Side-chain replacements in an antibody Fv modelled against a Cryomorphaceae protein

The starting design was an antibody Fv set against the strands and neighbouring loops of a carboxypeptidase regulatory-like domain-containing protein from Cryomorphaceae. All structures and binding effects described here were computed, and none was measured. Numbering is sequential along each chain.

Target: MKNIYFTLVICLTLMGCSKEPGEGGQASITGKVYVLEYNGNCSELRDEYYGIDEEVYIIAGDDPSYFERVRTGPDGTFWFPYLRKGKYQVYALSENCDVPGQNEAIIKNLEITEKKQNVITETIEVIR

Starting design: VH: QVQLQQPGAELVKPGASVKLSCKASGYTSTSDYIHWVKQRPGHGLEWIGEIDLDDGEINYNEKIQKKATLTADKSSSTAFMQLSSLTSEDSAVYYCAREYDPSSGLVWGAGTTVTVSS VL: DILLTQSPAILSVSPGERVSFSCRASQSIFIFLHWYQQRTNGSPRLLIKYATTLESGIPSRFSGSGSGTDFTLSINSVESEDIANYYCQQALTTVTTFGSGTKLEIK

Here is the predicted structure of the unmutated complex.
């Protein structure tokens, strides 16, 4: 039991013993972006569809900024491959009906718990 | 290019065990998983399991009766599948296959034909 | 487990015709669907990965479409070398599964 404790202490103090979220793994995160088009005062839904060519961003753990950006394909699907285990934030930018002229991030919080896991997000709904 | 070398045939008696090999050569990819797939004559493809040549992680198809034990030798880039307590229903071609990238499609070996006959 | 249902079991067409193979998943697998060709006495050969991406070295007459639960492999002009069994595979989950296959015959 002492050897197990000693090994754990060394790993905690030597930054890099643990696997960190980010690129270089065998897992993935995928999902879709769904667009809700409203009129200028957000009182009437005009159209809705899975958005082509919508930007989606991914953040490793609690990092202050994203490490990769992709665009959705013809069916609204986005895909972030080659990920390590850990926590991630995936977001797309939406118009904000409560604060006109400003965008807000619609964030999905996710965790990859297995080395070869393909995580499907909840659909990211954005206002245009 | 990745190549997977499998012996061509194995003739074994009922009740015996056999150990099939799959040697990977040519290229190291971002995925080191070797898959094993059974195909009986006139039947489709049945996934048995996979093993990671790098760290030895194993995943089996838990919806079928366990006949196979997967092992690997990282230093020789060789995966092994031992089939135990053989019956005539185990007569099949056993393929190994490899991913280039995680969850990508598979590149297949030529297969080993196992014949269980008294 | 995720079941893949391929239909029909046998397709018979004349050379030069367009043919389509169906694969339906029991639940959404998004884009994690691959297609294989297996000629008599041969190993499976990867044709299409991630539902729509043509594998390097595969003739452009092959194409894939679909996402979610309904997937299609198409050959826009069948040639005699295309006589084979065709299988779909889902790779969304660690426990991967194959469809039952569709045999292509040439009249």
């Amino acid at each position: 039991m002492k050897n197990i404790y000693f090994t754990l202490v060394i790993c905690l103090t030597l930054m890099g013993c643990s696997k960190e979220p980010g690129e270089g793994g065998q897992a993935s995160i995928t999902g879709k972006v769904y667009v809700l088009e409203y009129n200028g005062n957000c009182s009437e839904l005009r159209d809705e569809y899975y958005g082509i060519d919508e930007e989606v961003y991914i953040i490793a753990g609690d990092d202050p900024s994203y490490f990769e950006r992709v665009r959705t394909g013809p069916d609204g699907t986005f895909w972030f491959p080659y990920l390590r285990k850990g926590k991630y934030q995936v977001y797309a930018l939406s118009e904000n009906c409560d604060v006109p002229g400003q965008n807000e991030a619609i964030i999905k919080n996710l965790e990859i718990t297995e080395k070869k896991q393909n995580v499907i997000t909840e659909t990211i709904e954005v206002i245009r | 290019q990745v190549q997977l070398q499998q012996p061509g045939a194995e003739l074994v008696k009922p009740g015996a065990s056999v150990k099939l090999s799959c040697k990977a050569s040519g290229y190291t990819s971002t995925s080191d998983y070797i898959h094993w797939v059974k195909q009986r004559p006139g039947h489709g493809l049945e996934w048995i399991g996979e093993i990671d040549l790098d760290d030895g992680e194993i995943n089996y198809n838990e919806k079928i009766q366990k006949k196979a034990t997967l092992t690997a030798d990282k230093s020789s880039s060789t995966a092994f599948m031992q089939l135990s307590s053989l019956t005539s229903e185990d007569s099949a071609v056993y393929y190994c296959a490899r991913e280039y990238d995680p969850s990508s499609g598979l590149v297949w070996g030529a297969g080993t034909t196992v014949t269980v006959s008294s | 487990d995720i079941l893949l249902t391929q239909s029909p079991a046998i397709l018979s067409v004349s050379p030069g015709e367009r043919v389509s193979f169906s694969c339906r998943a029991s639940q959404s697998i998004f884009i994690f669907l691959h297609w294989y060709q297996q000629r008599t006495n041969g190993s499976p050969r990867l044709l299409i990965k991630y539902a729509t991406t043509l594998e390097s070295g595969i003739p452009s007459r092959f194409s894939g479409s679909g996402s979610g639960t309904d997937f299609t492999l198409s050959i826009n002009s069948v040639e005699s070398e295309d006589i084979a069994n065709y299988y779909c595979q889902q790779a969304l989950t660690t426990v991967t599964t194959f469809g039952s296959g569709t045999k292509l015959e040439i009249k």

The heavy chain faced the target's loop lysines. Heavy Asp52, Asp55 and Glu57 formed salt bridges with target Lys115, heavy Glu50 and Glu99 did so with target Lys116, and heavy Tyr33 lay against both. Light Phe30, Ile31, Phe32 and Tyr50 covered the strands around target Thr30 and Trp79, while the backbone of light Ala91 and Leu92 hydrogen-bonded to target Asn118.

Design 1. Heavy Glu99→Ala + light Ile31→Leu removed an acid paired with target Lys116 and reshaped a side chain resting on target Trp79. The predicted classification was strongly affinity-reducing. No reliable pose emerged. Losing the salt bridge seemed a likelier cause than exchanging similar hydrocarbons, although the replacements were not tested separately.

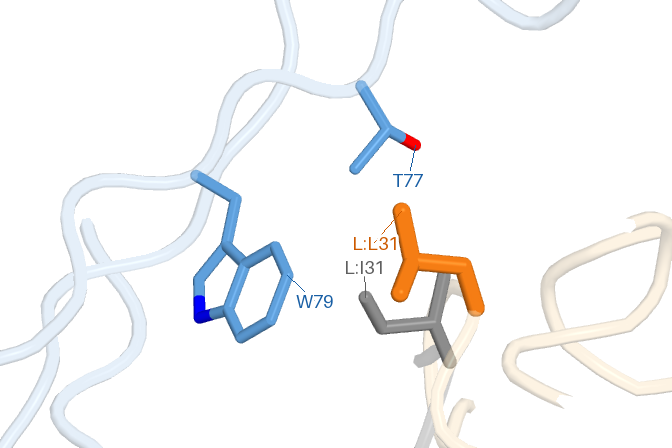
Light Ile31→Leu near target Thr77 and Trp79, with the old side chain gray, the new one orange and target residues blue. The close-ups each come from a single predicted structure, whose polar contacts are dashed; the text follows the consensus of the predictions, so the two can differ.

Design 2. Heavy Glu57→Gly + light Ile31→Thr changed an acid lying between target Lys115 and the like-charged Glu114, along with the isoleucine on target Trp79. Under these replacements, the modelled interface became neither stronger nor weaker. Neither new residue held a steady contact, and heavy Tyr33 lost its packing against target Lys115. Relief of repulsion may have offset these losses. The starting design remained the running best.

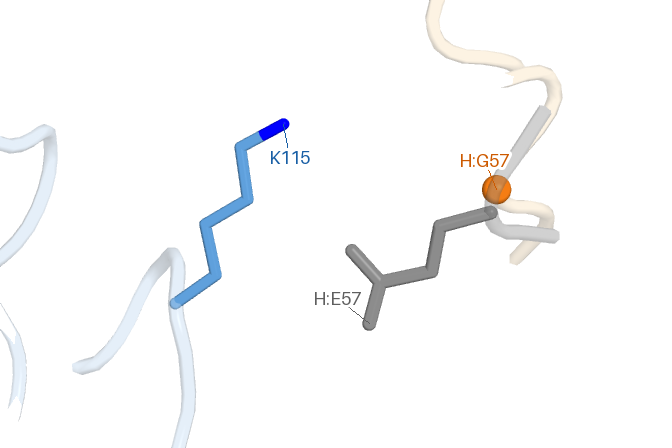
Heavy Glu57→Gly beside target Lys115.

Design 3. Light Phe30→Trp + light Tyr50→Asn enlarged a ring touching target Thr30, Lys32, Thr77 and Ile120, and removed another touching target Trp79. What the pair did, in the prediction, was reduce binding. The pose was uncertain, so crowding by tryptophan and loss of aromatic packing both remained possible explanations.

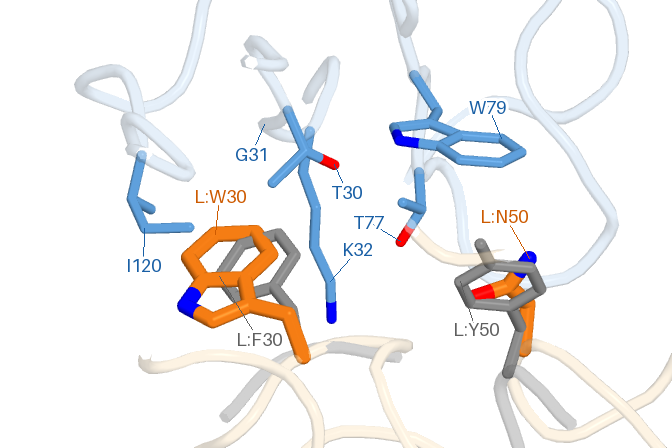
Light Phe30→Trp + light Tyr50→Asn among target Thr30, Lys32, Thr77, Trp79 and Ile120.

Design 4. Light Phe32→Ile exchanged the ring lying on target Thr30 and Asn118 for a branched side chain. The prediction: a worse binder. The new contacts could not be placed reliably, but this lone replacement suggested that the site needed the ring's reach or flatness as well as its hydrophobicity.

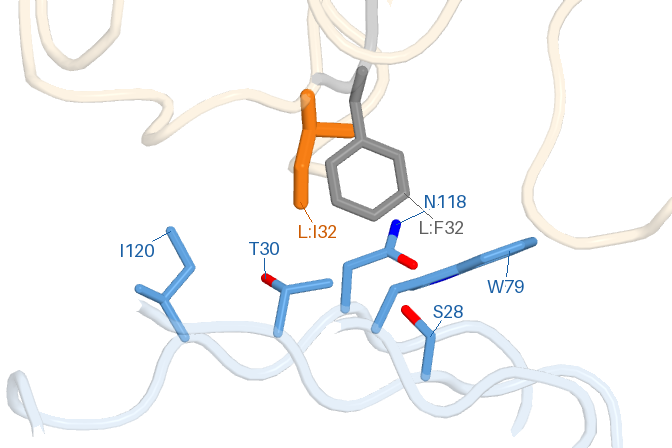
Light Phe32→Ile near target Thr30, Trp79 and Asn118.

Design 5. Heavy Asp52→Ser removed a CDR-H2 charge paired with target Lys115. The mutant was classed as affinity-neutral in the calculation. Serine only grazed the lysine, and heavy Tyr33 no longer rested on target Gln26. The neighbouring acids probably made this salt bridge dispensable.

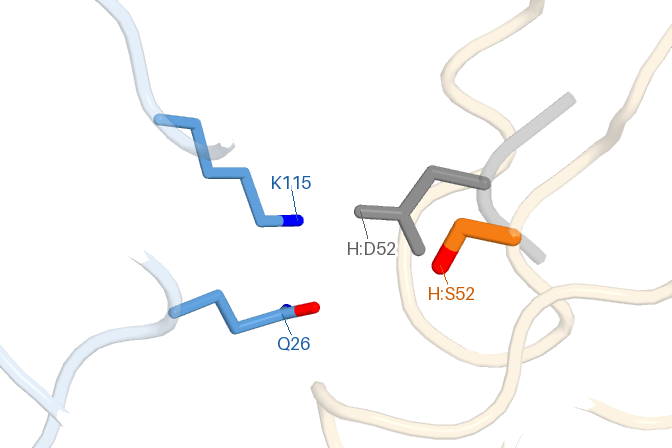
Heavy Asp52→Ser with target Gln26 and Lys115.

Design 6. Heavy Glu99→Asp shortened the CDR-H3 acid that met target Lys116. Under this replacement, the predicted strength of the interface stayed about level. Aspartate kept the salt bridge, suggesting that charge mattered more than length here. The running best was still the starting design.

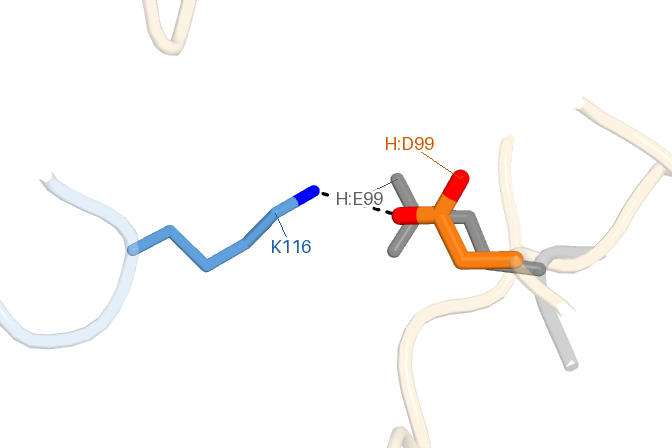
Heavy Glu99→Asp beside target Lys116.

Design 7. Heavy Glu57→Asp + light Ala91→Ile shortened the acid near target Glu114 and Lys115 and enlarged a CDR-L3 residue whose backbone bonded to target Asn118. Their computed effect was to boost binding. Aspartate merely brushed the lysine and no longer sat close to the target's glutamate, while isoleucine preserved the backbone bond. Less repulsion or a better-supported light-chain loop could have contributed, but neither was isolated. Both replacements were carried forward in the new running best.

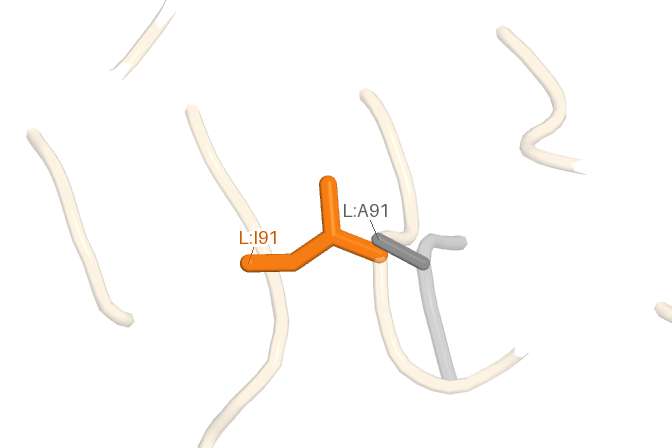
Light Ala91→Ile, with no target residue close enough to be drawn.

Design 8. Heavy Thr30→Pro altered a CDR-H1 residue in glancing contact with target Gln26. The modelled result: no appreciable change in binding. Proline made no lasting contact, consistent with a tolerant position at the rim, and was not retained.

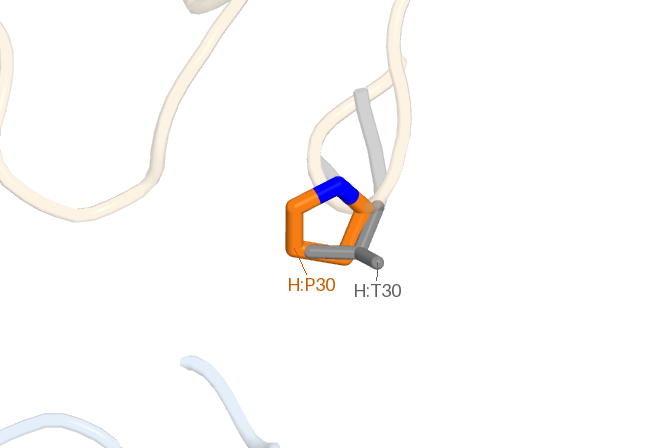
Heavy Thr30→Pro, with no target residue within drawing distance.

Design 9. Heavy Glu50→Lys + light Phe32→Leu reversed a charge paired with target Lys116 and removed a ring that now touched target Thr30, Trp79 and Asn118. The computed classification was strongly affinity-reducing. No dependable pose was found. Lysine facing lysine would be expected to repel, but design 4 suggested that losing the ring also carried a cost.

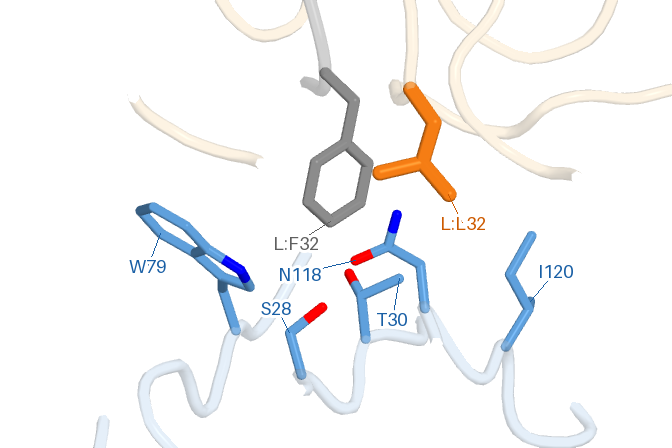
Light Phe32→Leu near target Thr30, Trp79 and Asn118.

Design 10. Light Leu92→Ala trimmed a residue whose backbone hydrogen-bonded to target Asn118. Under this replacement, the predicted interface became weaker. Alanine scarcely reached the asparagine, and the bond from light Ser67 to target Asp75 disappeared. New packing arose, including light Phe32 against target Ile120 and heavy Pro102 against target Gln26, but evidently did not compensate. Leucine's bulk may have held its backbone in bonding position.

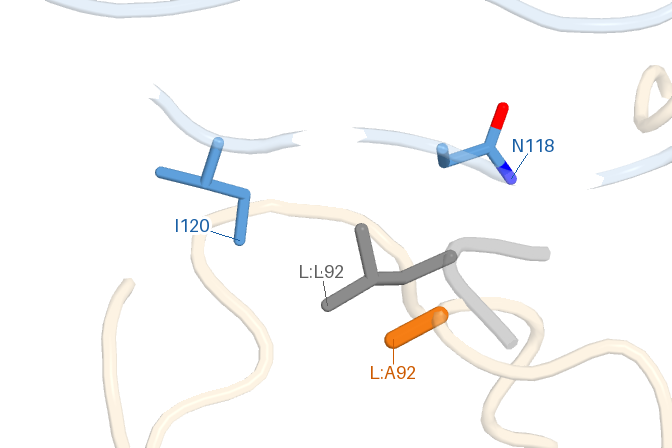
Light Leu92→Ala with target Asn118 and Ile120.

Design 11. Heavy Pro102→Val + light Thr94→Trp replaced a proline resting on target Tyr82 and a threonine just reaching target Lys116. What they did in the model was reduce binding. Valine lay against target Gln26 and Tyr82, tryptophan against target Lys116, and light Phe32 against target Ile120, but light Ser67 again lost its bond to target Asp75. That loss, a looser CDR-H3 or bulk beside the lysine might have outweighed the added packing.

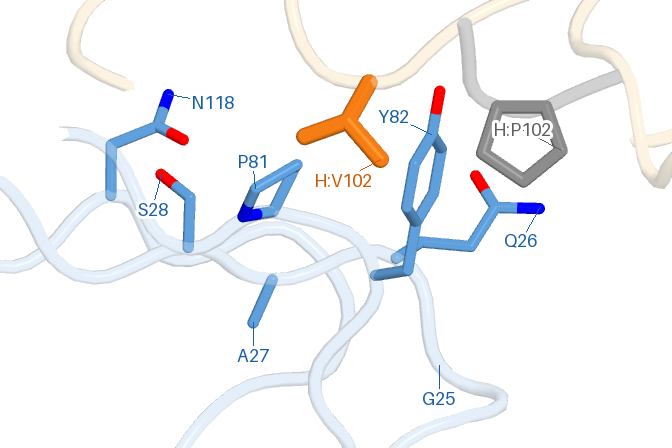
Heavy Pro102→Val near target Gln26, Tyr82 and Asn118.

Design 12. Light Ile31→His put a polar ring in place of the aliphatic side chain on target Trp79. The prediction: a far better binder. Histidine touched both target Thr30 and Trp79, light Phe32 gave up its contact with that tryptophan, and heavy Pro102 gained one with target Gln26. A flat, polar ring plausibly suited this mixed aromatic and hydroxyl-bearing surface better than isoleucine, leucine or threonine. The replacement joined those of design 7 in the running best.

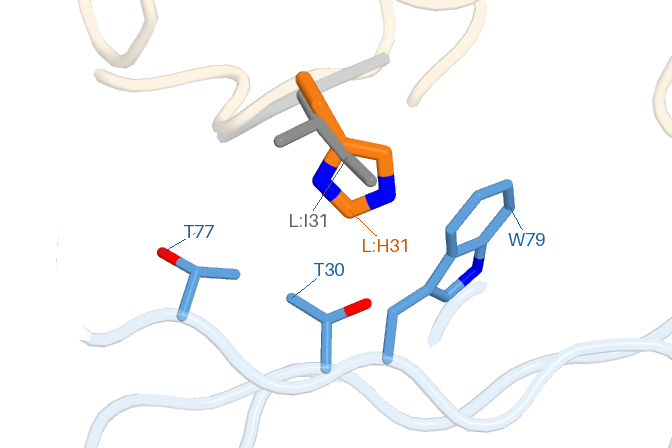
Light Ile31→His with target Thr30, Thr77 and Trp79.

Design 13. Heavy Thr30→Pro + light Thr93→Ser changed residues that had no persistent contact with the target. The predicted classification was affinity-neutral. Neither new residue engaged the target, which probably explained the indifference, and the running best stood.

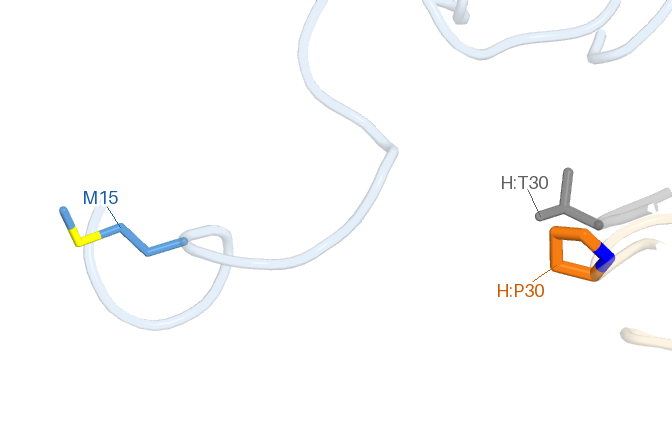
Heavy Thr30→Pro with target Met15.

Design 14. Heavy Glu99→Lys + light Phe32→Tyr reversed a charge facing target Lys116 and added a hydroxyl to the ring on target Thr30 and Asn118. Under this pair, the computed interface became far weaker. The Fv adopted a different pose, with the new lysine skimming target Tyr82 and the tyrosine against target Pro81. Charge repulsion would fit designs 1 and 6, although the hydroxyl's share was unknown.

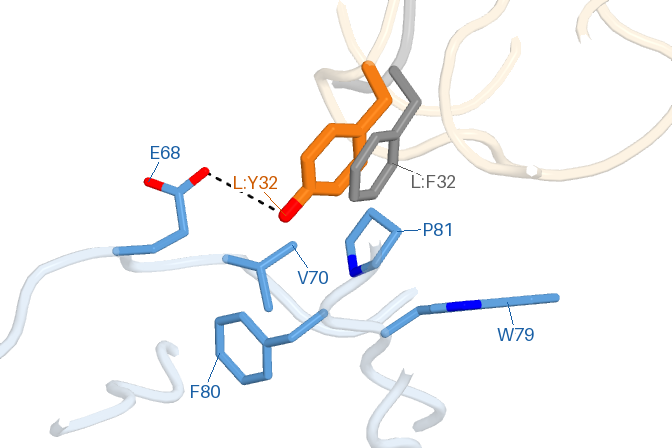
Light Phe32→Tyr near target Trp79, Phe80 and Pro81, with the old binder laid onto the new pose.

The overall best was design 12, carrying heavy Glu57→Asp + light Ile31→His + light Ala91→Ile. It was predicted to bind far better than the start, and its interface was modelled with moderate confidence.

Final design: VH: QVQLQQPGAELVKPGASVKLSCKASGYTSTSDYIHWVKQRPGHGLEWIGEIDLDDGDINYNEKIQKKATLTADKSSSTAFMQLSSLTSEDSAVYYCAREYDPSSGLVWGAGTTVTVSS VL: DILLTQSPAILSVSPGERVSFSCRASQSIFHFLHWYQQRTNGSPRLLIKYATTLESGIPSRFSGSGSGTDFTLSINSVESEDIANYYCQQILTTVTTFGSGTKLEIK

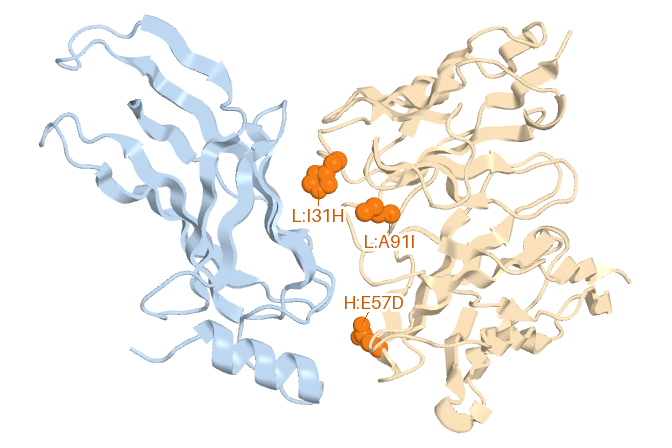
The whole final complex, with the target pale blue, the binder pale orange and side chains that differ from the start as orange spheres.

At the target's loop lysines, the predictions favored acidic partners. Heavy Glu50 and either glutamate or aspartate at heavy 99 served target Lys116, whereas target Lys115 tolerated the loss of an individual salt bridge. On the strands, they favored histidine at light 31 and phenylalanine at light 32, flanked by the original light Phe30 and Tyr50, with leucine at light 92 keeping its backbone bond to target Asn118. Heavy Asp57 and light Ile91 were supported only as a pair.

The clearest things to avoid were an aliphatic residue at light 32 and a truncated one at light 92. Removing or reversing the acids around target Lys116 accompanied the largest predicted losses, though always alongside another replacement. Added packing did not rescue designs that lost the hydrogen bond between light Ser67 and target Asp75.